Biochemist: The target is a Rieske (2Fe-2S) protein from the Terrabacteria group, possibly one domain of it: MAEFITVAATSDVEEGAAKAFEVKGAEVAVARSGSALYAFSDICTHRHCNLSMGGEIDGTTIRCECHGSMFSMETGEVIEGPATEAIKTYGVREQDGQIQVEA
The starting binder is this nanobody: QVQLQESGGGLVQPGGSLRLSCAASGSISGILVMGWYRQTPGNQRELVATIMDDGRTNYADSLKGRFTISRENAENTVYLQMNSLKPEDTAIYYCKYLVELGPDEDYTYWGQGTQVTVSS

Co-folded model of the target and the binder:
């Protein structure tokens, strides 16, 4: 059964920014854009750069700093290569002043 | 079997510096990313810094230029130079190596952690 795991306080992930956490063995990025939170694998599927590290957030997309692969933060789908595989997405919510990832 | 071990942690006063090291206990090849995470009680490990096999470095914004990650390829060692330390930097620091075992096959090794405590 999946469960929500607290990773940060609400204020720890600012608008337009991302942070990454180890959650049940996975490296999970949490990003805030347009008042919404998104959680997804922090590992770019092209060459394993960490998306939270220098990734450019625009609307519901994040662009990997290393080679410019772009992914939907909503679905994990590749929007622009060189990556060819989607990233995994996770449930995420704010509750009681905490950001929680469903894993 | 590869095991990672951190060293260099300890107790330091605010404004001080520490240098963390992480070394593998065995032969390891195919390293794609080396990094550092940190963990405070009751929280998940948070990513601090990464260095890629091509030498690119990245840092969490909260560090504000106080930390420098580096690597020594001949010995597959990663370092974290921590300057201007603050009480909020108190945590257990873990190194992490992401390695390519084969085509489309990755594995992540985690260190055992080293305590950094910043207090007067």
């Amino acid at each position: 059964m999946a469960e929500f795991i607290t990773v940060a306080a609400t204020s720890d992930v600012e608008e337009g920014a991302a942070k990454a956490f180890e959650v049940k063995g996975a490296e999970v990025a949490v990003a805030r854009s347009g008042s919404a939170l998104y959680a997804f694998s922090d590992i770019c599927t092209h060459r394993h750069c960490n998306l939270s590290m220098g990734g450019e957030i625009d609307g519901t997309t994040i662009r990997c700093e290393c080679h410019g692969s772009m992914f939907s933060m909503e679905t994990g789908e590749v929007i622009e290569g060189p990556a060819t595989e989607a990233i995994k997405t996770y449930g995420v919510r704010e509750q009681d002043g905490q950001i929680q990832v469903e894993a | 079997q590869v095991q990672l071990q951190e060293s260099g942690g300890g107790l330091v006063q605010p404004g001080g510096s520490l240098r963390l090291s992480c070394a593998a206990s065995g032969s390891i090849s195919g390293i794609l990313v080396m990094g550092w995470y940190r963990q405070t009680p009751g929280n998940q490990r948070e990513l601090v810094a990464t260095i890629m096999d091509d030498g690119r470095t990245n840092y969490a914004d909260s560090l504000k230029g106080r930390f420098t990650i580096s690597r020594e390829n001949a010995e597959n060692t990663v370092y974290l130079q921590m300057n201007s330390l603050k009480p909020e930097d108190t945590a257990i620091y873990y190194c992490k190596y992401l390695v390519e075992l084969g085509p489309d096959e990755d594995y992540t090794y985690w260190g055992q952690g080293t305590q950094v405590t910043v207090s007067s």
How does it sit?

Structural biologist: Every structure and outcome here is computed rather than measured. Numbering each chain sequentially, the binder's framework residues R45 and L47 pair backbones with the target's strand at E22 and A20. Binder E46 and K96 form salt bridges with target K19 and E27, while the CDRs meet target loop residues including H48, C49, M53 and C66.

Biochemist: Does V33K/N58M leave binding better or worse?

Structural biologist: Better, by prediction. In CDR1, V33 rested against the target's H48; lysine hydrogen-bonds to that residue's backbone and to N50. In CDR2, N58 reached only target M53, while the longer, nonpolar methionine also covers C49 and C66. Either edit could be responsible, and both carry forward.

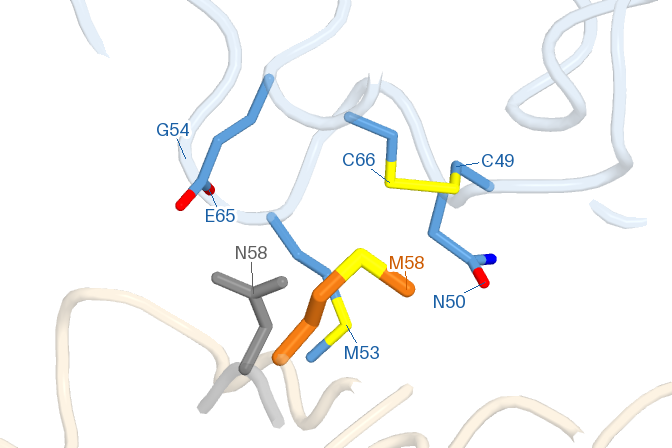
N58M near target C49, M53 and C66, with the old side chain gray, the new one orange and target residues blue. In every panel, a dashed line is a polar contact in that particular model; the text follows the consensus of the predictions, so the two can differ.

Biochemist: If we swap in L32R/K96R, does the binder hold on any differently?

Structural biologist: Not really; predicted binding is about the same. R32 hydrogen-bonds to target H48, which leucine only grazed. In CDR3, K96 has been bridging target E22 and E27, and arginine keeps only E27. Gain and loss may cancel, and the running best stands.

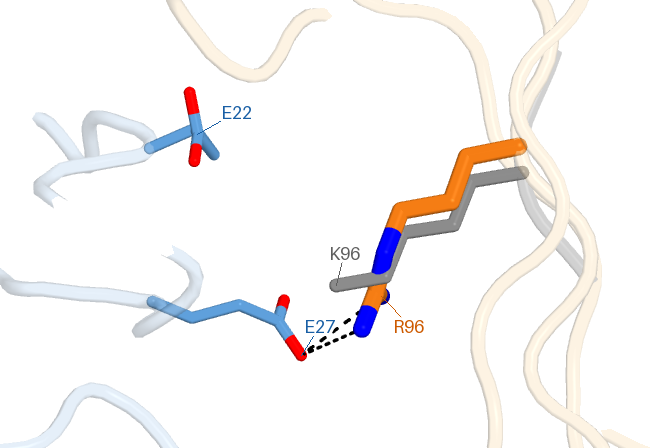
K96R beside target E22 and E27.

Biochemist: How would binding shift with T50F/R56Y/K96Q?

Structural biologist: It would likely weaken greatly. Neutral Q96 trades the salt bridges for a hydrogen bond to target E27. In CDR2, Y56 lies against target C66 as arginine did, while F50 extends threonine's M53 contact to C49 and N50. The binder's M58 loses C49 and C66, perhaps crowded by the rings.

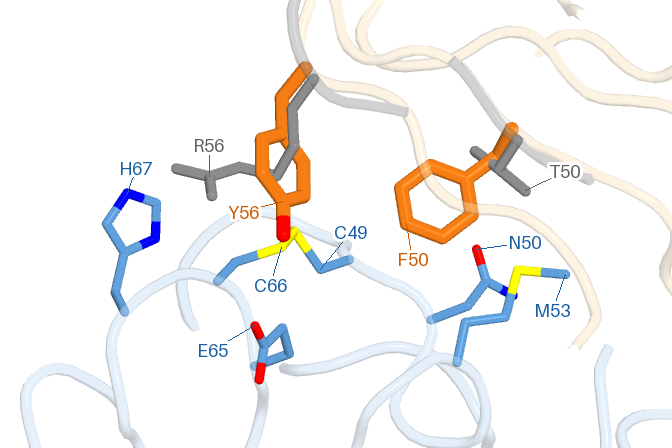
T50F and R56Y near target C49, N50, M53 and C66.

Biochemist: Does the M58V/Y59L variant gain or lose affinity?

Structural biologist: It loses a great deal of predicted affinity. Valine retains target M53 but gives up C49 and C66, presumably for lack of reach. Next door, leucine only skims M53, as tyrosine did.

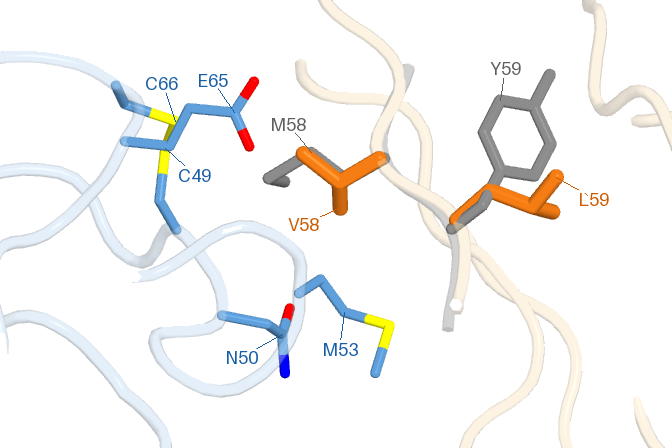
M58V and Y59L near target C49, M53 and C66.

Biochemist: Is T50H/D106T likely to harm binding?

Structural biologist: Yes, the prediction is much worse. H50 leaves target M53 and hydrogen-bonds to N50. In CDR3, position 106 loses its charge and remains marginal against target H48. These contacts don't explain so large a drop.

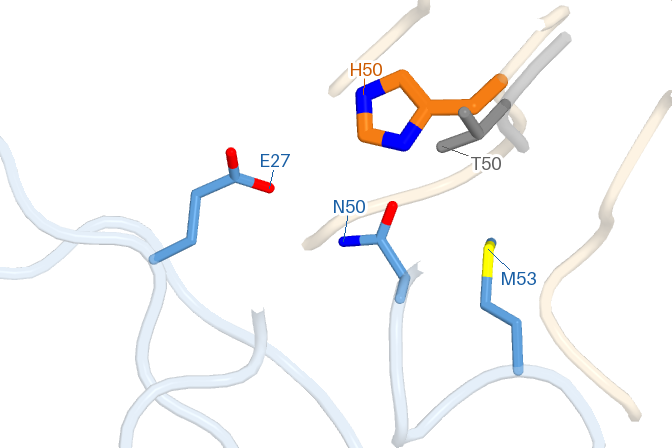
T50H near target E27, N50 and M53.

Biochemist: Is K96M/D106G an improvement over the running best?

Structural biologist: No, a predicted step backward. Methionine is about as long as lysine but uncharged, and the salt bridges to target E22 and E27 vanish. G106 stays peripheral, though the binder's E100 and G102 now reach target H48. The missing charge at 96 is the likeliest cost.

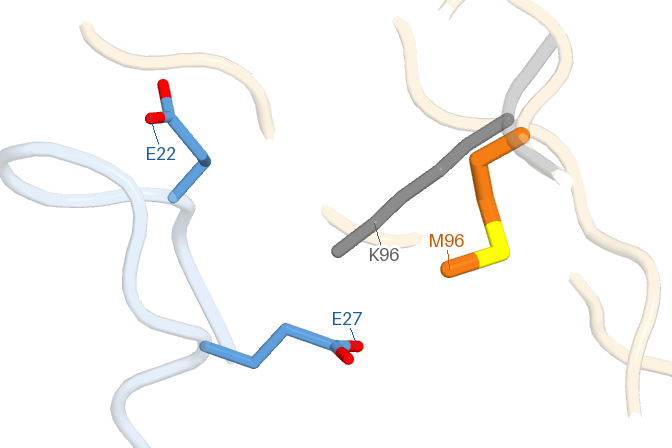
K96M beside target E22 and E27.

Biochemist: Does L32I/M52F/D106E leave binding better or worse?

Structural biologist: Better, in the model. I32 only brushes target H48, like leucine. In CDR2, F52 sets a rigid ring against H48 and C49, where methionine lay. E106, longer than aspartate, hydrogen-bonds to H48. Binder K33 loses its bond to the H48 backbone, but framework N43 and D61 pick up target V7 and G54, and M58 adds N50. No edit can be singled out, and all three join the running best.

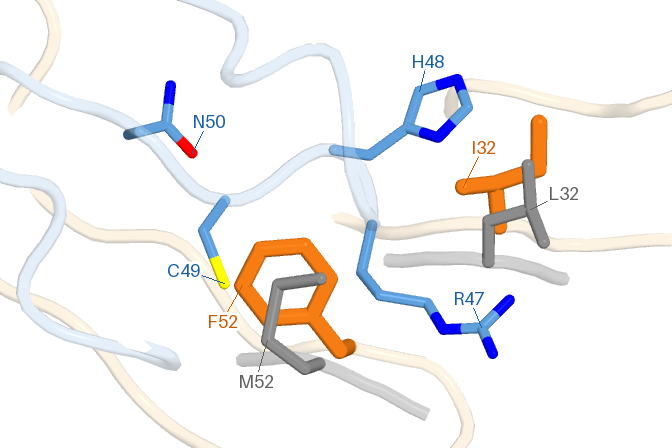
M52F and L32I near target R47, H48 and C49.

Biochemist: With T50W/M58I swapped in, does it hold on differently?

Structural biologist: Yes, predicted binding falls sharply, and no reliable placement emerges. Tryptophan may overfill the space threonine leaves beside target N50 and M53, and branched isoleucine may not reproduce methionine's reach.

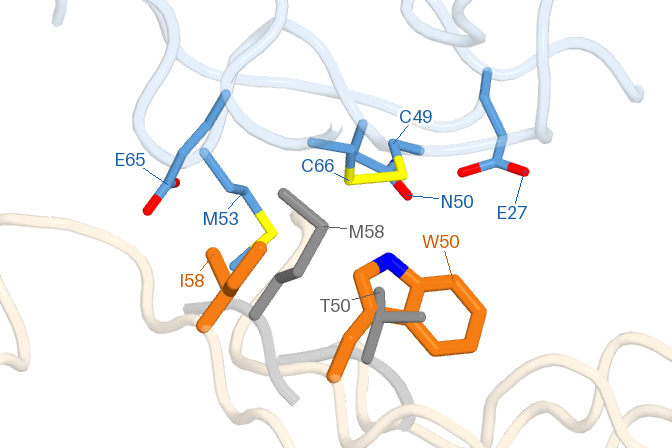
M58I and T50W near target C49, N50, M53 and C66.

Biochemist: How would binding shift with K33I/M58G?

Structural biologist: It would probably weaken a lot. In the running best, K33 now forms a salt bridge with target E27 and still hydrogen-bonds to N50; isoleucine does neither, leaning on H48. Glycine at 58 gives up nearly all of methionine's packing. Either loss could matter.

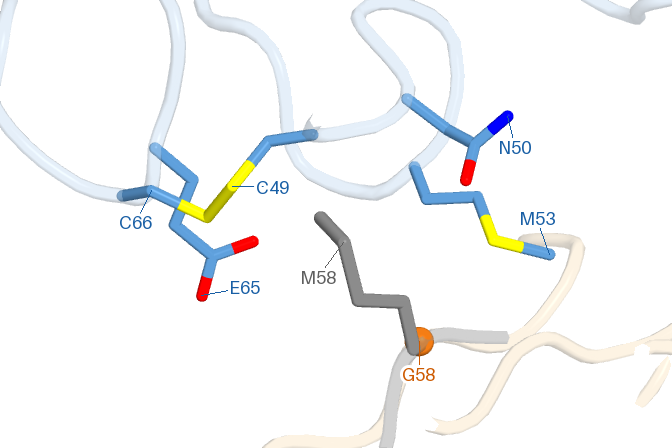
M58G near target C49, N50, M53 and C66.

Biochemist: Does R56G/Y59D gain or lose affinity?

Structural biologist: It gains predicted affinity. R56 was only grazing target R47, C49 and C66, and glycine makes no lasting contact. D59 skims M53, as tyrosine did. The contacts don't explain the gain, though removing a positive charge near target R47 might help. Both edits are kept.

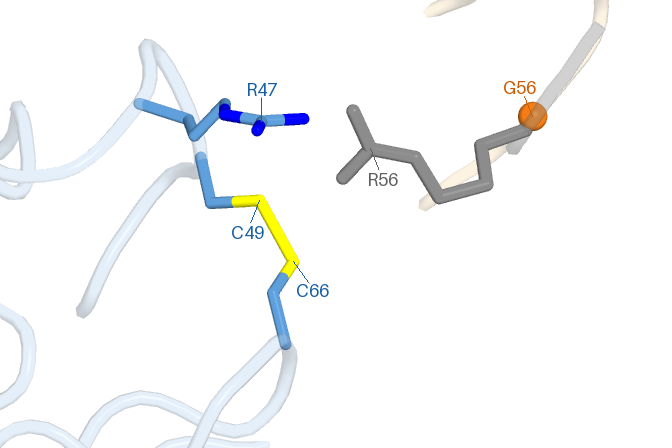
R56G near target R47, C49 and C66.

Biochemist: Is I32T/K33E/K96L likely to be harmful?

Structural biologist: Yes, severely so by prediction, and the complex has no trustworthy arrangement. Both lysines that paired with target E27 are gone, and glutamate at 33 would be expected to repel it. Threonine also offers less nonpolar surface to target H48, which I32 now lies against.

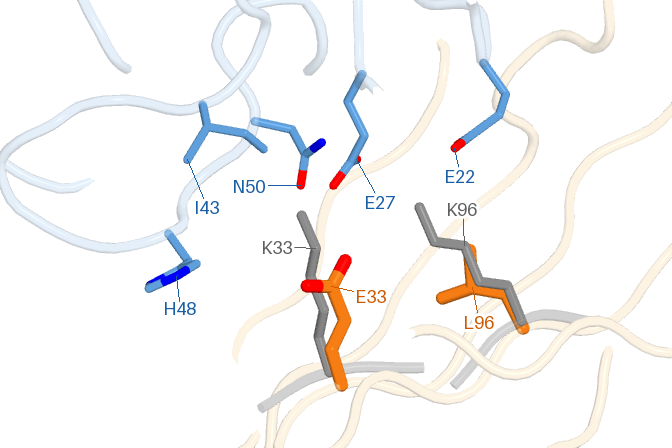
K33E and K96L, laid onto the earlier design's pose, near target E22, E27 and N50.

Biochemist: Does I32N/K33N/K96Y improve on the running best?

Structural biologist: No, it's a large predicted step backward, again without a dependable pose. These replacements are all neutral, so added repulsion isn't required. Losing the lysines facing target E22 and E27 may be enough, though position 32 changes too.

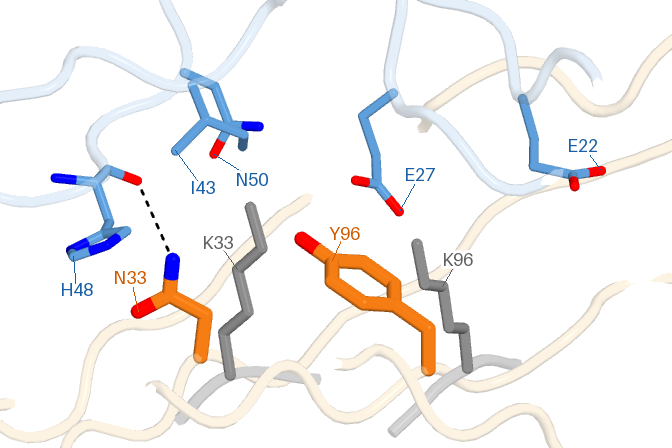
K33N and K96Y near target E22, E27 and N50.

Biochemist: Does T50W/M58L leave binding better or worse?

Structural biologist: Much worse, as modelled. W50 presses against target N50 and hydrogen-bonds to it, where threonine made only light contact. Leucine keeps target C49, N50 and M53 but misses C66. Tryptophan's bulk, leucine's shorter reach or both may be to blame.

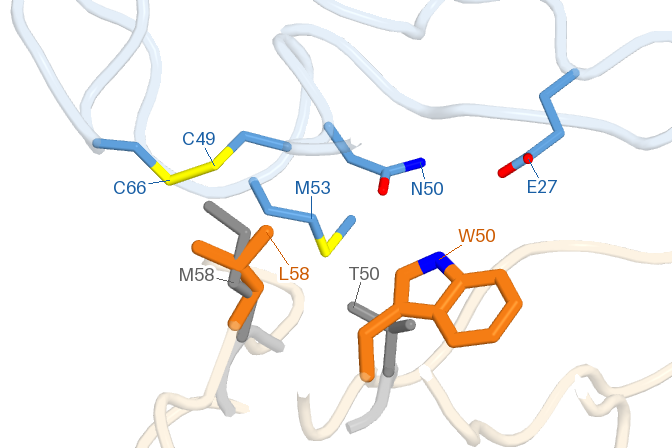
M58L and T50W near target C49, N50, M53 and C66.

Biochemist: If we swap in K33T/T50D/D59Y, does the hold change?

Structural biologist: Yes, the predicted hold is far weaker. T33 loses lysine's links to target E27 and N50. D50 hydrogen-bonds to N50 but brings a negative charge close to E27, probably compounding that loss. Y59, like aspartate, hardly meets M53.

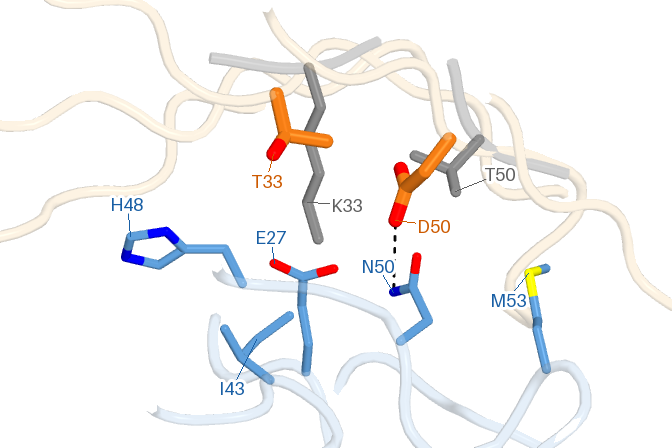
K33T and T50D near target E27, H48 and N50.

Biochemist: How would binding shift with F52M/M58A/D59Y?

Structural biologist: It would likely drop steeply. M52 keeps target H48 but loses C49, and A58 retains only M53, so neither covers C49 any longer. That lost packing is a plausible cause, since Y59 stays at the margin.

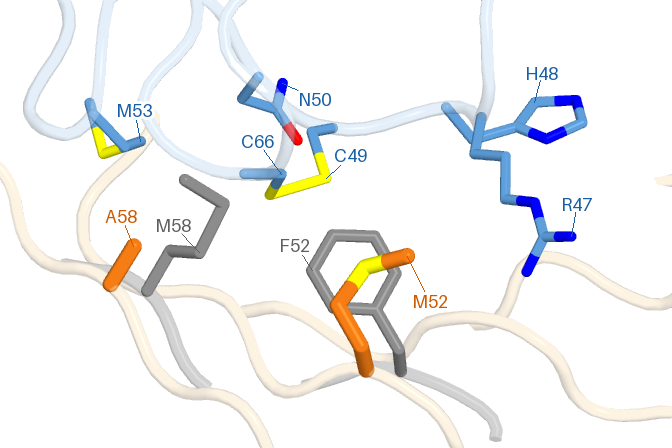
M58A and F52M near target H48, C49, M53 and C66.

Biochemist: Does T50I/F52I/L98G gain or lose affinity?

Structural biologist: Predicted affinity falls a long way. I50 sits as lightly as threonine, I52 keeps target C49 but loses H48, and G98 in CDR3 drops leucine's glancing H48 contact. The binder's K33 also loses its bridge to target E27, while E106 comes close to that acid. This rearrangement may matter more than any one side chain.

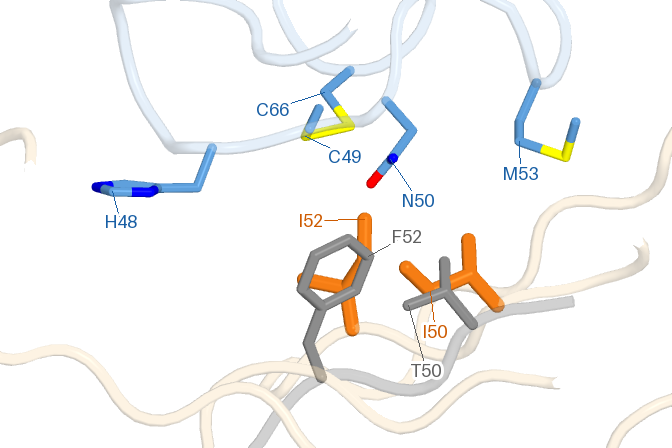
F52I and T50I near target H48, C49, N50 and M53.

Biochemist: Is K33R/D59G/K96R likely to harm binding?

Structural biologist: Yes, it's predicted to be worse. Both arginines bridge to target E27, but the lysines' links to N50 and E22 disappear, and the binder's I32 and F52 come off H48. G59 remains peripheral. Shape seems to matter as well as charge, although the glycine could contribute.

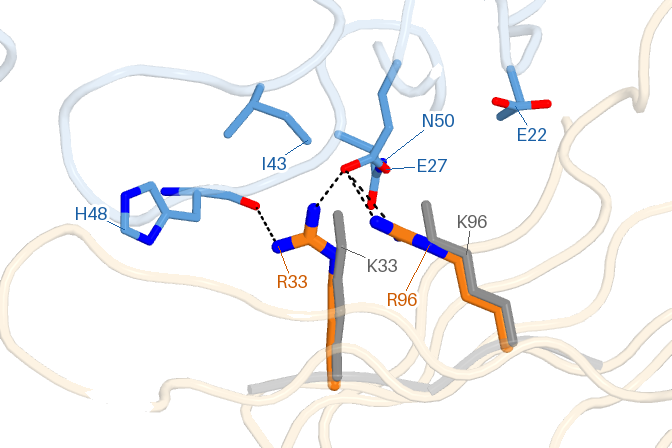
K33R and K96R near target E22, E27 and N50.

Biochemist: Is F52Y/D59Y an improvement over the running best?

Structural biologist: No, the model puts it behind. Y52 keeps target C49 and hydrogen-bonds to N50 but leaves H48, and the binder's M58 loses C49 and C66. The hydroxyl may draw the ring out of place. Y59 still only skims M53, but its effect can't be separated.

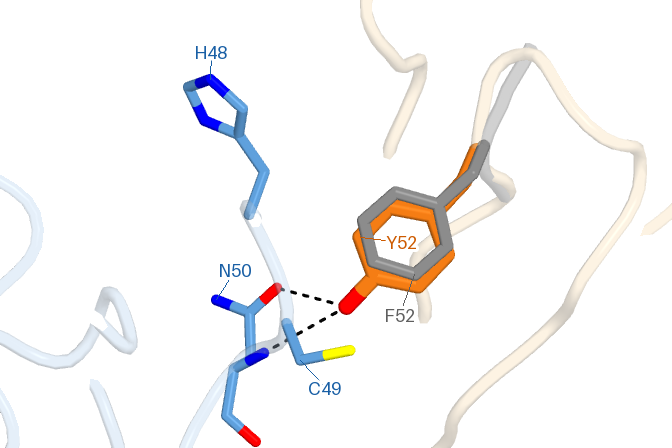
F52Y near target H48, C49 and N50.

Biochemist: Which design comes out best overall?

Structural biologist: The one carrying L32I/V33K/M52F/R56G/N58M/Y59D/D106E, which has a confidently modelled interface and is predicted to bind far better than the start: QVQLQESGGGLVQPGGSLRLSCAASGSISGIIKMGWYRQTPGNQRELVATIFDDGGTMDADSLKGRFTISRENAENTVYLQMNSLKPEDTAIYYCKYLVELGPDEEYTYWGQGTQVTVSS

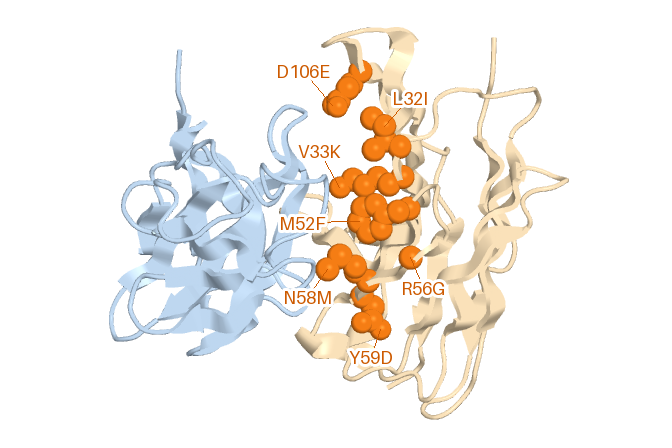
The whole final complex, target pale blue and binder pale orange, with side chains that differ from the start as orange spheres.

Biochemist: So what does this target want from a binder?

Structural biologist: The predictions favor a framework whose R45 and L47 pair with the target's strand, with E46 meeting target K19. They favor lysines at binder positions 33 and 96, facing the acidic E27 and E22. Against the target's loops, they favor long, flexible methionine at 58 across C49, N50, M53 and C66, phenylalanine at 52 on H48 and C49, and isoleucine at 32 and glutamate at 106 beside H48. Glycine at 56 and aspartate at 59 are favored as a pair, for unclear reasons.

Because edits always came in groups, these preferences are inferences. The predictions argue against removing either lysine's charge, placing acids near target E27, shortening or branching residue 58, and replacing the small threonine at 50, even with a residue that adds a hydrogen bond.